# Substitutions in a nanobody against a DUF4404 protein

The target is a DUF4404 domain-containing protein from Oceanospirillaceae.

Target sequence: MPETAIKEQLQALHQALGEHPELDNETKQLMQQVAQDIENMEQGDASDIAAGLKEQVIHFDNDHPTLAAVVRQIIDTLGRIGV

Starting nanobody, numbered sequentially rather than by an antibody scheme: EVQLVESGGGLVQPGGSLRLSCAASGFPAYMLRYIHWVRRAPGKGEELVARIKQSRGETYYADSVKGRFTISADISKNTAYLQMNSLRVEDTAVYYCARATLGYFYSPDVSYFQHWGQGTLVTVSS

Here is the predicted structure of the unmutated complex.
Amino acid sequence: MPETAIKEQLQALHQALGEHPELDNETKQLMQQVAQDIENMEQGDASDIAAGLKEQVIHFDNDHPTLAAVVRQIIDTLGRIGV
Amino acid sequence: EVQLVESGGGLVQPGGSLRLSCAASGFPAYMLRYIHWVRRAPGKGEELVARIKQSRGETYYADSVKGRFTISADISKNTAYLQMNSLRVEDTAVYYCARATLGYFYSPDVSYFQHWGQGTLVTVSS
Repeated sequence: MPETAIKEQLQALHQALGEHPELDNETKQLMQQVAQDIENMEQGDASDIAAGLKEQVIHFDNDHPTLAAVVRQIIDTLGRIGV
Repeated sequence: EVQLVESGGGLVQPGGSLRLSCAASGFPAYMLRYIHWVRRAPGKGEELVARIKQSRGETYYADSVKGRFTISADISKNTAYLQMNSLRVEDTAVYYCARATLGYFYSPDVSYFQHWGQGTLVTVSS
């Protein structure tokens, strides 16, 4: 169940990144690396990634609310995986 | 802007100590829990010196530095460290902190590492 949700949410992330041409390439590359980390994470990595993403998502709230929403869904799902 | 910036290099006598720092900015903080130190000696290729996966309490050290070097990270300061003790002439190199995605974290081939600092020079000489 969480594994299916995370795959769908990563697809949504890739889609949101593609639909925001105003995002700088560095930000897009960073979020793509986060997606790769989630795809390749081991047991125990989920909580670390979620914690780091909570700090990052604040920077999207005003300028990229759709991206922030997708990232928050990912944070939520990672929290459930780490339980 | 995503940056890794090394500092703390310098000239030191054999047997001395140095502490290298790797300051990160523009990175999600979790990435510092998964960091590598690589060195390049004059006329030689890159050598993986140490890496840390803090989430699992895992460290790795090259045989050439085991017992002398210690890697650590302080997430509250967005900084990773390499403590280098009992330095030898052969430790002379430019030292880089570097990051790979988790799929390549355990790779011995540093060509897969995606983010590199500009390096800090350590010279061990009488």

Every structure and outcome here is a computed prediction, and none rests on a binding measurement.

1. What does Y30K do in the binder's CDR1, where Tyr30 lies against the target's Val34, Asp37, Asp48 and Ile49 and hydrogen-bonds to Asp37? Computed binding goes down sharply, and the starting design remains the reference, the best design so far and the basis for the next trial. The variant cannot be placed reliably on the target, so its contacts are unknown. A positive charge might seem to suit two nearby aspartates, but it apparently cannot replace a ring that covers nonpolar side chains while its hydroxyl bonds to an acid.

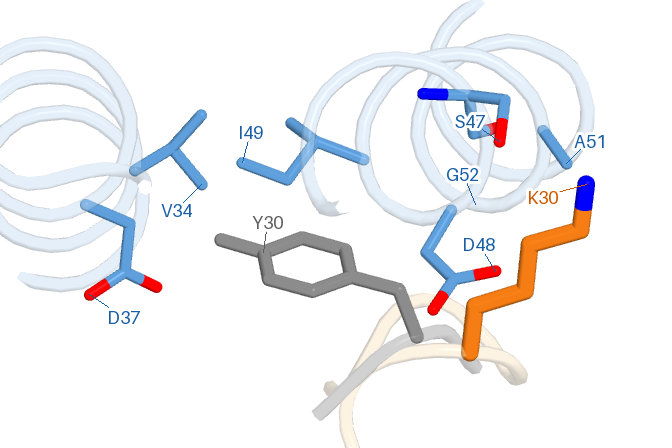
Y30K is laid onto the reference pose near target residues Val34, Asp37, Asp48 and Ile49, with the old side chain gray, the new one orange and the target's residues blue. Throughout, dashed lines are the polar contacts of just the one model drawn; only those that persist from model to model count as bonds in the text.

2. How does Y30T fare, putting a small hydroxyl-bearing residue where the binder's Tyr30 meets those same four target residues? It is a much poorer predicted binder, and the reference keeps its tyrosine. Again no dependable binding geometry emerges. Threonine holds its hydroxyl close to the backbone, so it probably falls short of target Asp37 and leaves most of the ring's space empty.

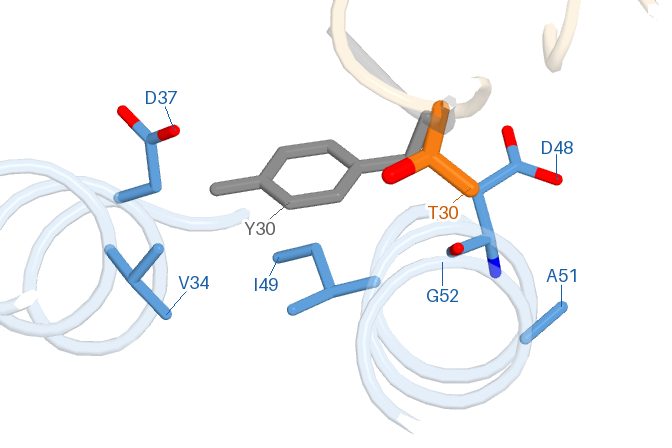
Y30T is overlaid on the reference pose beside the target's Val34, Asp37, Asp48 and Ile49.

3. What comes of G103K in CDR3, where the binder's Gly103 only grazes the target's Asn40? The variant ranks higher and becomes the reference. Lys103 rests against both Gln36 and Asn40, one turn apart on a target helix. It forms no salt bridge, so the gain seems to come from laying a side chain over surface that glycine leaves bare, more than from the added charge.

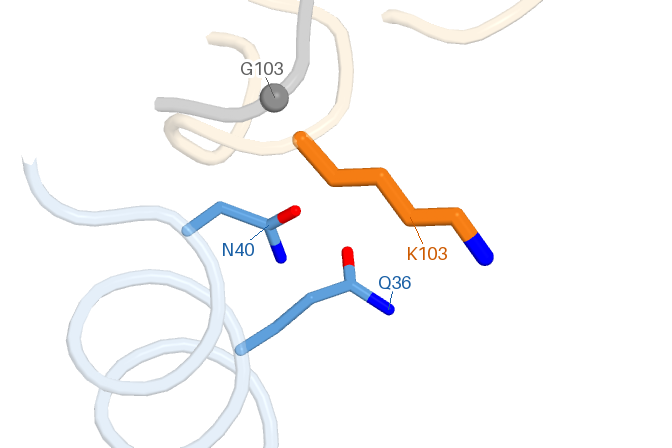
G103K is shown with target residues Gln36 and Asn40.

4. What happens with R33Y/K53Y, given that the binder's Arg33 lies against target Asp48 in a salt bridge and its Lys53 pairs with target Glu42 and Asp45? The substitutions are expected to reduce affinity greatly, and neither is kept. The modelling yields no trustworthy arrangement of the two proteins. Removing two positive charges that face a cluster of acids is the likely cause, since tyrosine can donate a hydrogen bond but cannot form these salt bridges. How the loss divides between the two positions is unknown.

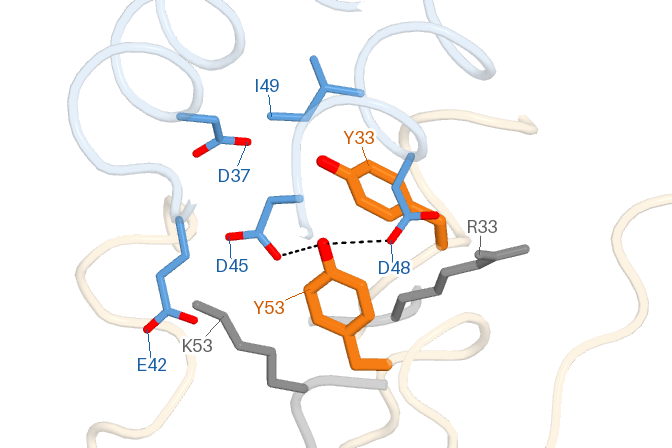
R33Y/K53Y is shown near the target's Glu42, Asp45 and Asp48.

5. What is the effect of L102F, where the binder's Leu102 sits among the target's Asp37, Asn40, Met41 and Asp45 and hydrogen-bonds to Asp37 through its backbone? The modelled interface improves greatly, and this design, carrying both Phe102 and Lys103, is the new reference. Phenylalanine preserves all of leucine's contacts and also reaches target Ile49. The larger, flatter side chain probably fills the space between Met41 and Ile49 more completely, burying nonpolar surface without disturbing the backbone bond.

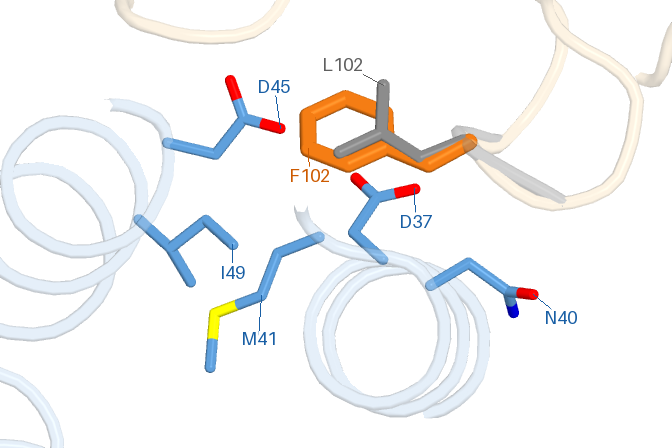
L102F is shown among target residues Asp37, Asn40, Met41, Asp45 and Ile49.

6. How does the design respond to K53R/K103G, which alters the binder lysine paired with target Glu42 and Asp45 and removes the one resting on target Gln36 and Asn40? It ranks far lower, and the reference stands. Arg53 keeps both salt bridges, while Gly103 just brushes Asn40 and the binder's Tyr106 loses its hydrogen bond to Glu42. The contacts point toward position 103, in line with trial 3, but a cost from the bulkier arginine cannot be excluded.

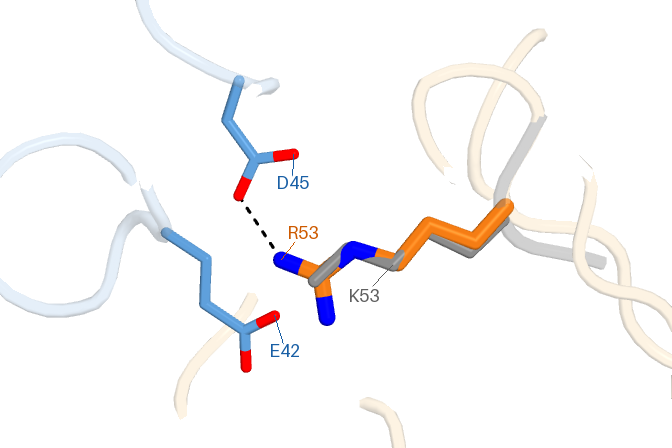
The K53R substitution is shown with the target's Glu42 and Asp45.

7. What about R33Y/K103G, which replaces the binder arginine bridging to target Asp48 and again takes Lys103 away from target Gln36 and Asn40? Computed binding drops steeply, so the reference is unchanged. Tyr33 finds no lasting partner, and Gly103 hardly meets Asn40. Two hydrogen bonds also disappear, from binder Thr101 to target Gln36 and from binder Tyr106 to target Glu42. The lost salt bridge and the thinner CDR3 contact plausibly both contribute.

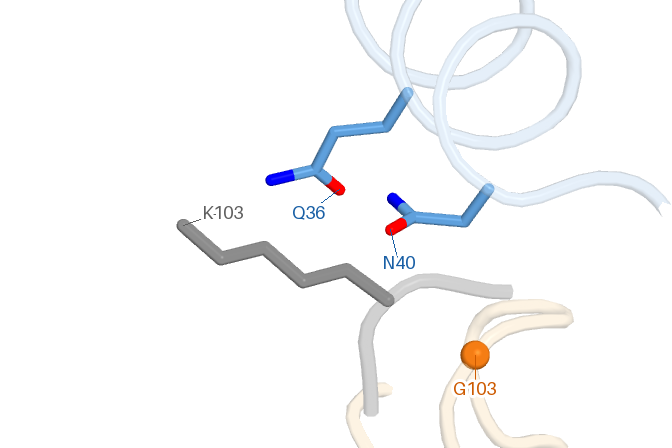
The K103G substitution is shown beside target residues Gln36 and Asn40.

8. What does F102V do at the site where the binder's Phe102 touches the target's Asp37, Asn40, Met41, Asp45 and Ile49? It gives a far poorer predicted binder and is set aside. No reliable complex is obtained from which to read contacts. Valine is nonpolar too, but it is shorter than either leucine or phenylalanine and branches next to the backbone, which suggests that this position needs reach as well as hydrophobicity.

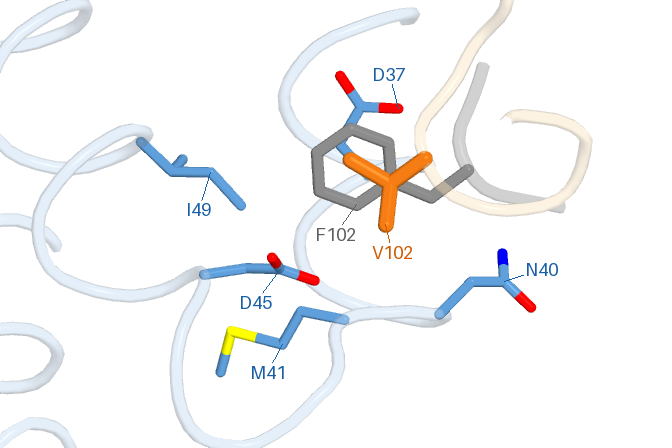
F102V is shown with the target's Asp37, Asn40, Met41, Asp45 and Ile49.

9. Where does R33K/F102R lead, exchanging the binder's partner for target Asp48 for another basic residue and putting a charge where Phe102 lies between target Asp37, Met41, Asp45 and Ile49? The pair is expected to reduce affinity severely and is not carried forward. The variant's position on the target is uncertain. Arg102 is the likelier culprit, because it would bring a charged group against methionine and isoleucine while R33K conserves charge, but this trial does not separate them.

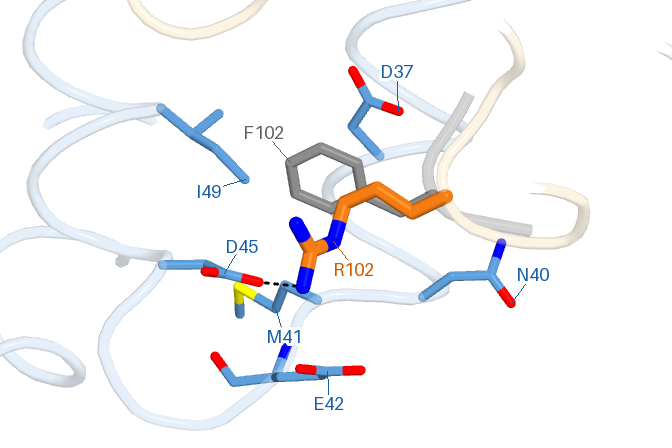
The F102R substitution is shown near target residues Asp37, Met41, Glu42, Asp45 and Ile49.

10. What follows from R56K/K103S, when the binder's Arg56 in CDR2 leans on target Glu42 and hydrogen-bonds to the backbone of target Gln43, and its Lys103 covers target Gln36 and Asn40? The variant ranks lower, leaving the reference in place. Lys56 stays against Glu42 and trades the backbone bond for a salt bridge with that glutamate. Ser103 makes only glancing contact with Asn40, and binder Tyr106 no longer bonds to Glu42. The new ion pair apparently does not repay these losses, though neither substitution can be blamed alone.

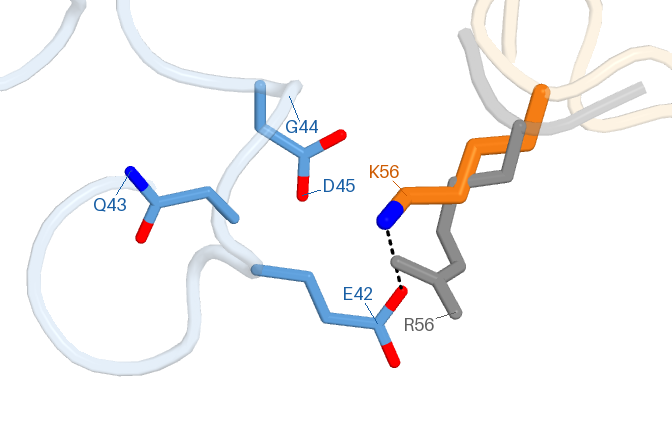
The R56K substitution is shown alongside the target's Glu42, Gln43, Gly44 and Asp45.

11. How does T101H/F102L turn out, changing the binder's Thr101, which touches target Gln33 and Gln36 and hydrogen-bonds to the latter, along with the Phe102 that reaches target Ile49? The modelled interface deteriorates badly, and both substitutions are dropped. His101 holds on to Gln36 but leaves Gln33, while Leu102 lacks the contacts with target Asn40 and Ile49 and the backbone bond to Asp37. Binder Tyr30 gains contact with target Val34, but the binder's Val2, Tyr34 and Arg99 lose hydrogen bonds to the target's Glu26, Asp48 and Gln33, respectively. Undoing trial 5 probably explains much of the loss. Leucine does make the backbone bond in the starting design, so histidine may also be shifting the loop.

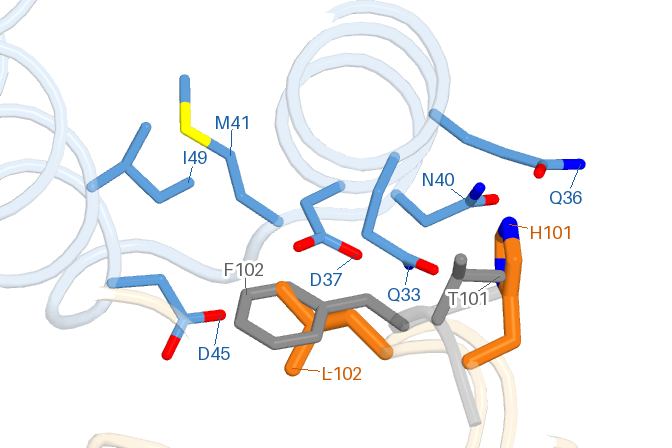
T101H/F102L is shown with target residues Gln33, Gln36, Asp37, Met41 and Ile49.

12. What does P28L/R33K bring to CDR1, where the binder's Pro28 lies on the target's Leu30, Gly52 and Gln56 and its Arg33 forms a salt bridge with target Asp48? Computed binding goes up, and both substitutions enter the reference. Leu28 retains proline's contacts and adds target Leu53, while Lys33 keeps the salt bridge and settles against Asp48. Binder Glu1 no longer sits close to the like-charged target Glu26, although hydrogen bonds from the binder's Ala29 backbone and Ser55 to the target's Glu55 and Asp45, respectively, are lost. Fuller nonpolar packing at position 28 is a plausible reason, but the credit belongs to the pair. Since lysine is tolerated at 33 here, suspicion in trial 9 falls more heavily on F102R.

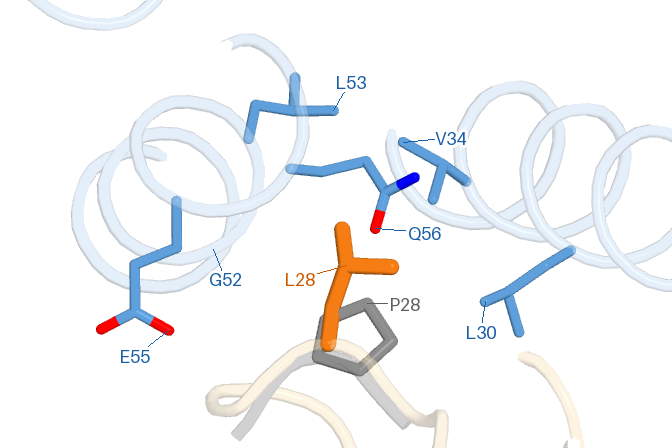
The P28L substitution is shown among the target's Leu30, Gly52, Leu53 and Gln56.

13. What happens when L28T puts a smaller, more polar residue where the binder's Leu28 contacts target Leu30, Gly52, Leu53 and Gln56? The design ranks far lower, and leucine stays. Thr28 makes no persistent contact with the target. The effects extend to CDR3, where Arg99 loses its hydrogen bond to target Gln33 and Thr101 comes away from target Gln36. This single substitution suggests that nonpolar packing at position 28 helps seat the rest of the binder.

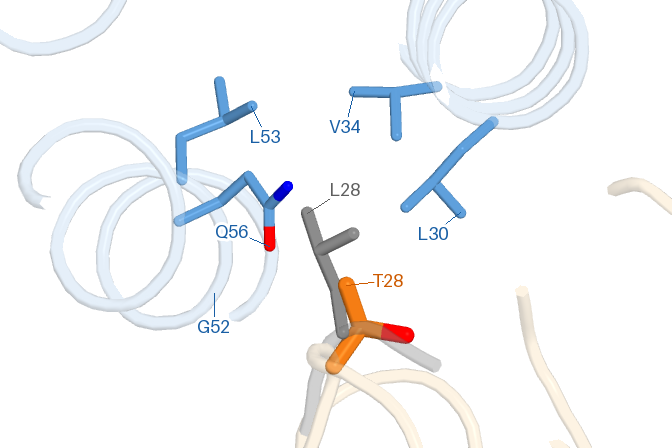
L28T is shown near target residues Leu30, Val34, Gly52, Leu53 and Gln56.

14. What does K103N do, placing a neutral amide where the binder's Lys103 lies along target Gln36 and Asn40? Computed binding is essentially unchanged, and the reference retains lysine. Asn103 touches the same two residues, although binder Thr101 loses its hydrogen bond to Gln36 and binder Gln114 its contact with target Gln33. Position 103 therefore seems to need enough side chain to cover this patch, with a positive charge being optional.

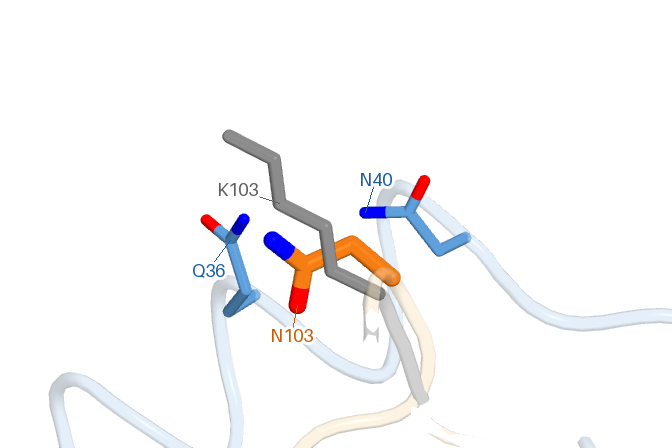
K103N is shown with the target's Gln36 and Asn40.

15. How does F102M/Y106A fare, replacing both the binder ring that spans target Asp37, Asn40, Met41, Asp45 and Ile49 and the tyrosine that hydrogen-bonds to target Glu42? It is a much poorer predicted binder and is not adopted. Met102 keeps all of phenylalanine's partners, but Ala106 has no stable contact. The binder's Arg99 and Thr101 lose hydrogen bonds to target Gln33 and Gln36, respectively, and Thr101 also leaves Gln33, while binder Glu1 gains a backbone bond to target Glu26. The missing Glu42 bond may matter, and flexible methionine may fit the same neighbors less snugly than a rigid ring. The two effects cannot be told apart here.

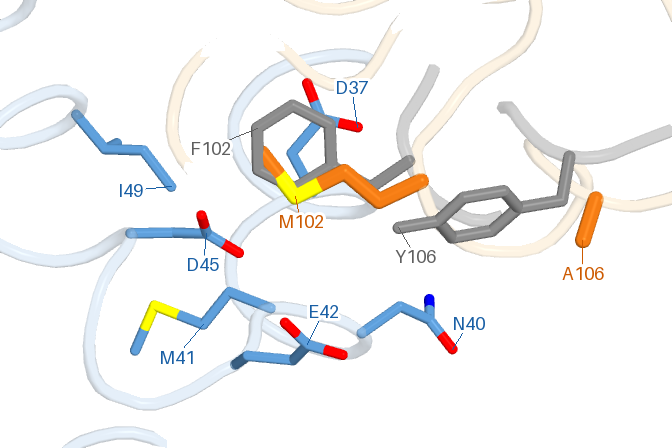
F102M/Y106A is shown with target residues Asp37, Met41, Glu42, Asp45 and Ile49.

16. What is the result of Y30R, which puts arginine where the binder's Tyr30 meets target Val34, Asp37, Asp48 and Ile49 and bonds to Asp37? The substitution is expected to reduce affinity, so Tyr30 is retained. Arg30 pairs with neither aspartate and lies instead on target Ala51 and Gly52. CDR1 rearranges its contacts: binder Phe27 moves onto target Leu30, Val34 and Ile49, while binder Leu28 and Met31 both leave Leu30 and Leu28 also leaves Gly52. As with lysine, a basic side chain seems ill suited to this partly nonpolar site, and Phe27 may be standing in imperfectly for the missing ring.

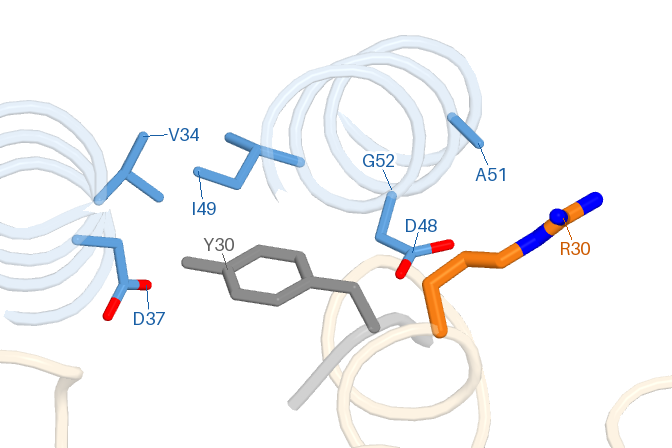
Y30R is shown near the target's Val34, Asp37, Asp48, Ile49, Ala51 and Gly52.

17. What comes of L28K/A29N, where the binder's Leu28 rests on target Leu30, Gly52, Leu53 and Gln56 and its Ala29 only skims target Glu55? The modelled interface deteriorates greatly, and the reference holds. Lys28 turns to the polar Glu55 and Gln56, abandoning both leucines, and Asn29 has no consistent partner. Binder Ser55 regains its bond to target Asp45, but Arg99 and Thr101 lose theirs to target Gln33 and Gln36, and Lys103 slips off Gln36. The resemblance to trial 13 suggests that lost nonpolar packing at position 28 is responsible, although A29N may add to the cost.

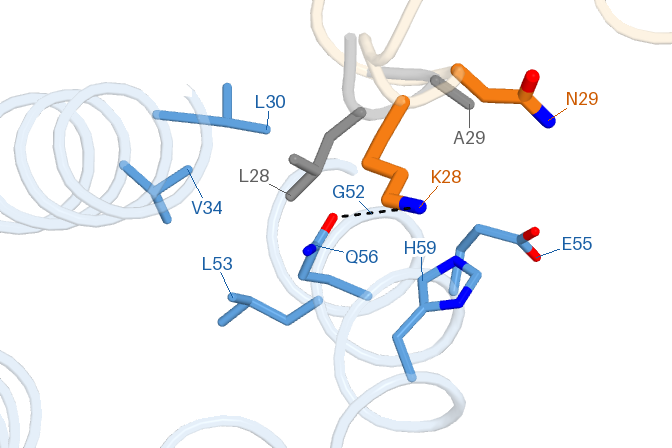
L28K/A29N is shown with target residues Leu30, Gly52, Leu53, Glu55 and Gln56.

The best design overall is the reference from trial 12. It carries P28L/R33K/L102F/G103K, ranks far higher than the starting nanobody and has a confidently predicted interface.

Final sequence: EVQLVESGGGLVQPGGSLRLSCAASGFLAYMLKYIHWVRRAPGKGEELVARIKQSRGETYYADSVKGRFTISADISKNTAYLQMNSLRVEDTAVYYCARATFKYFYSPDVSYFQHWGQGTLVTVSS

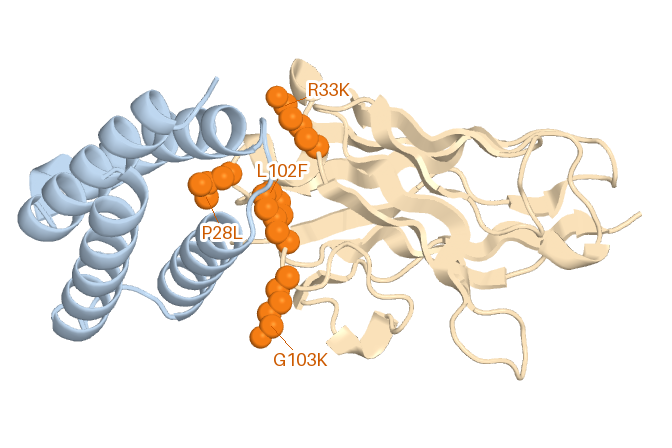
The whole final complex is shown with the target pale blue, the binder pale orange and the side chains changed by P28L/R33K/L102F/G103K as orange spheres.

What does this target want from a binder? The predictions favor three large nonpolar or aromatic side chains set against its helices. The binder's Leu28 covers target Leu30 and Leu53, Tyr30 covers target Val34 and Ile49 while bonding to Asp37, and Phe102 reaches target Met41 and Ile49. These positions have the clearest support, since single substitutions at each cause large changes in computed binding. At binder position 103, a side chain that spans target Gln36 and Asn40 is favored over glycine, with lysine and asparagine about equal.

Around that core, the predictions favor basic residues facing the target's acids: lysine or arginine at binder position 33 for Asp48, and Lys53 for Glu42 and Asp45, although this evidence comes from paired substitutions. The binder's Tyr34, Arg56, Arg99, Thr101 and Tyr106 add polar contacts in the model, but none is varied alone. The things to avoid are small or positively charged residues at binder positions 28, 30 and 102, even with target acids close by, and probably also the loss of positive charge at 33 and 53.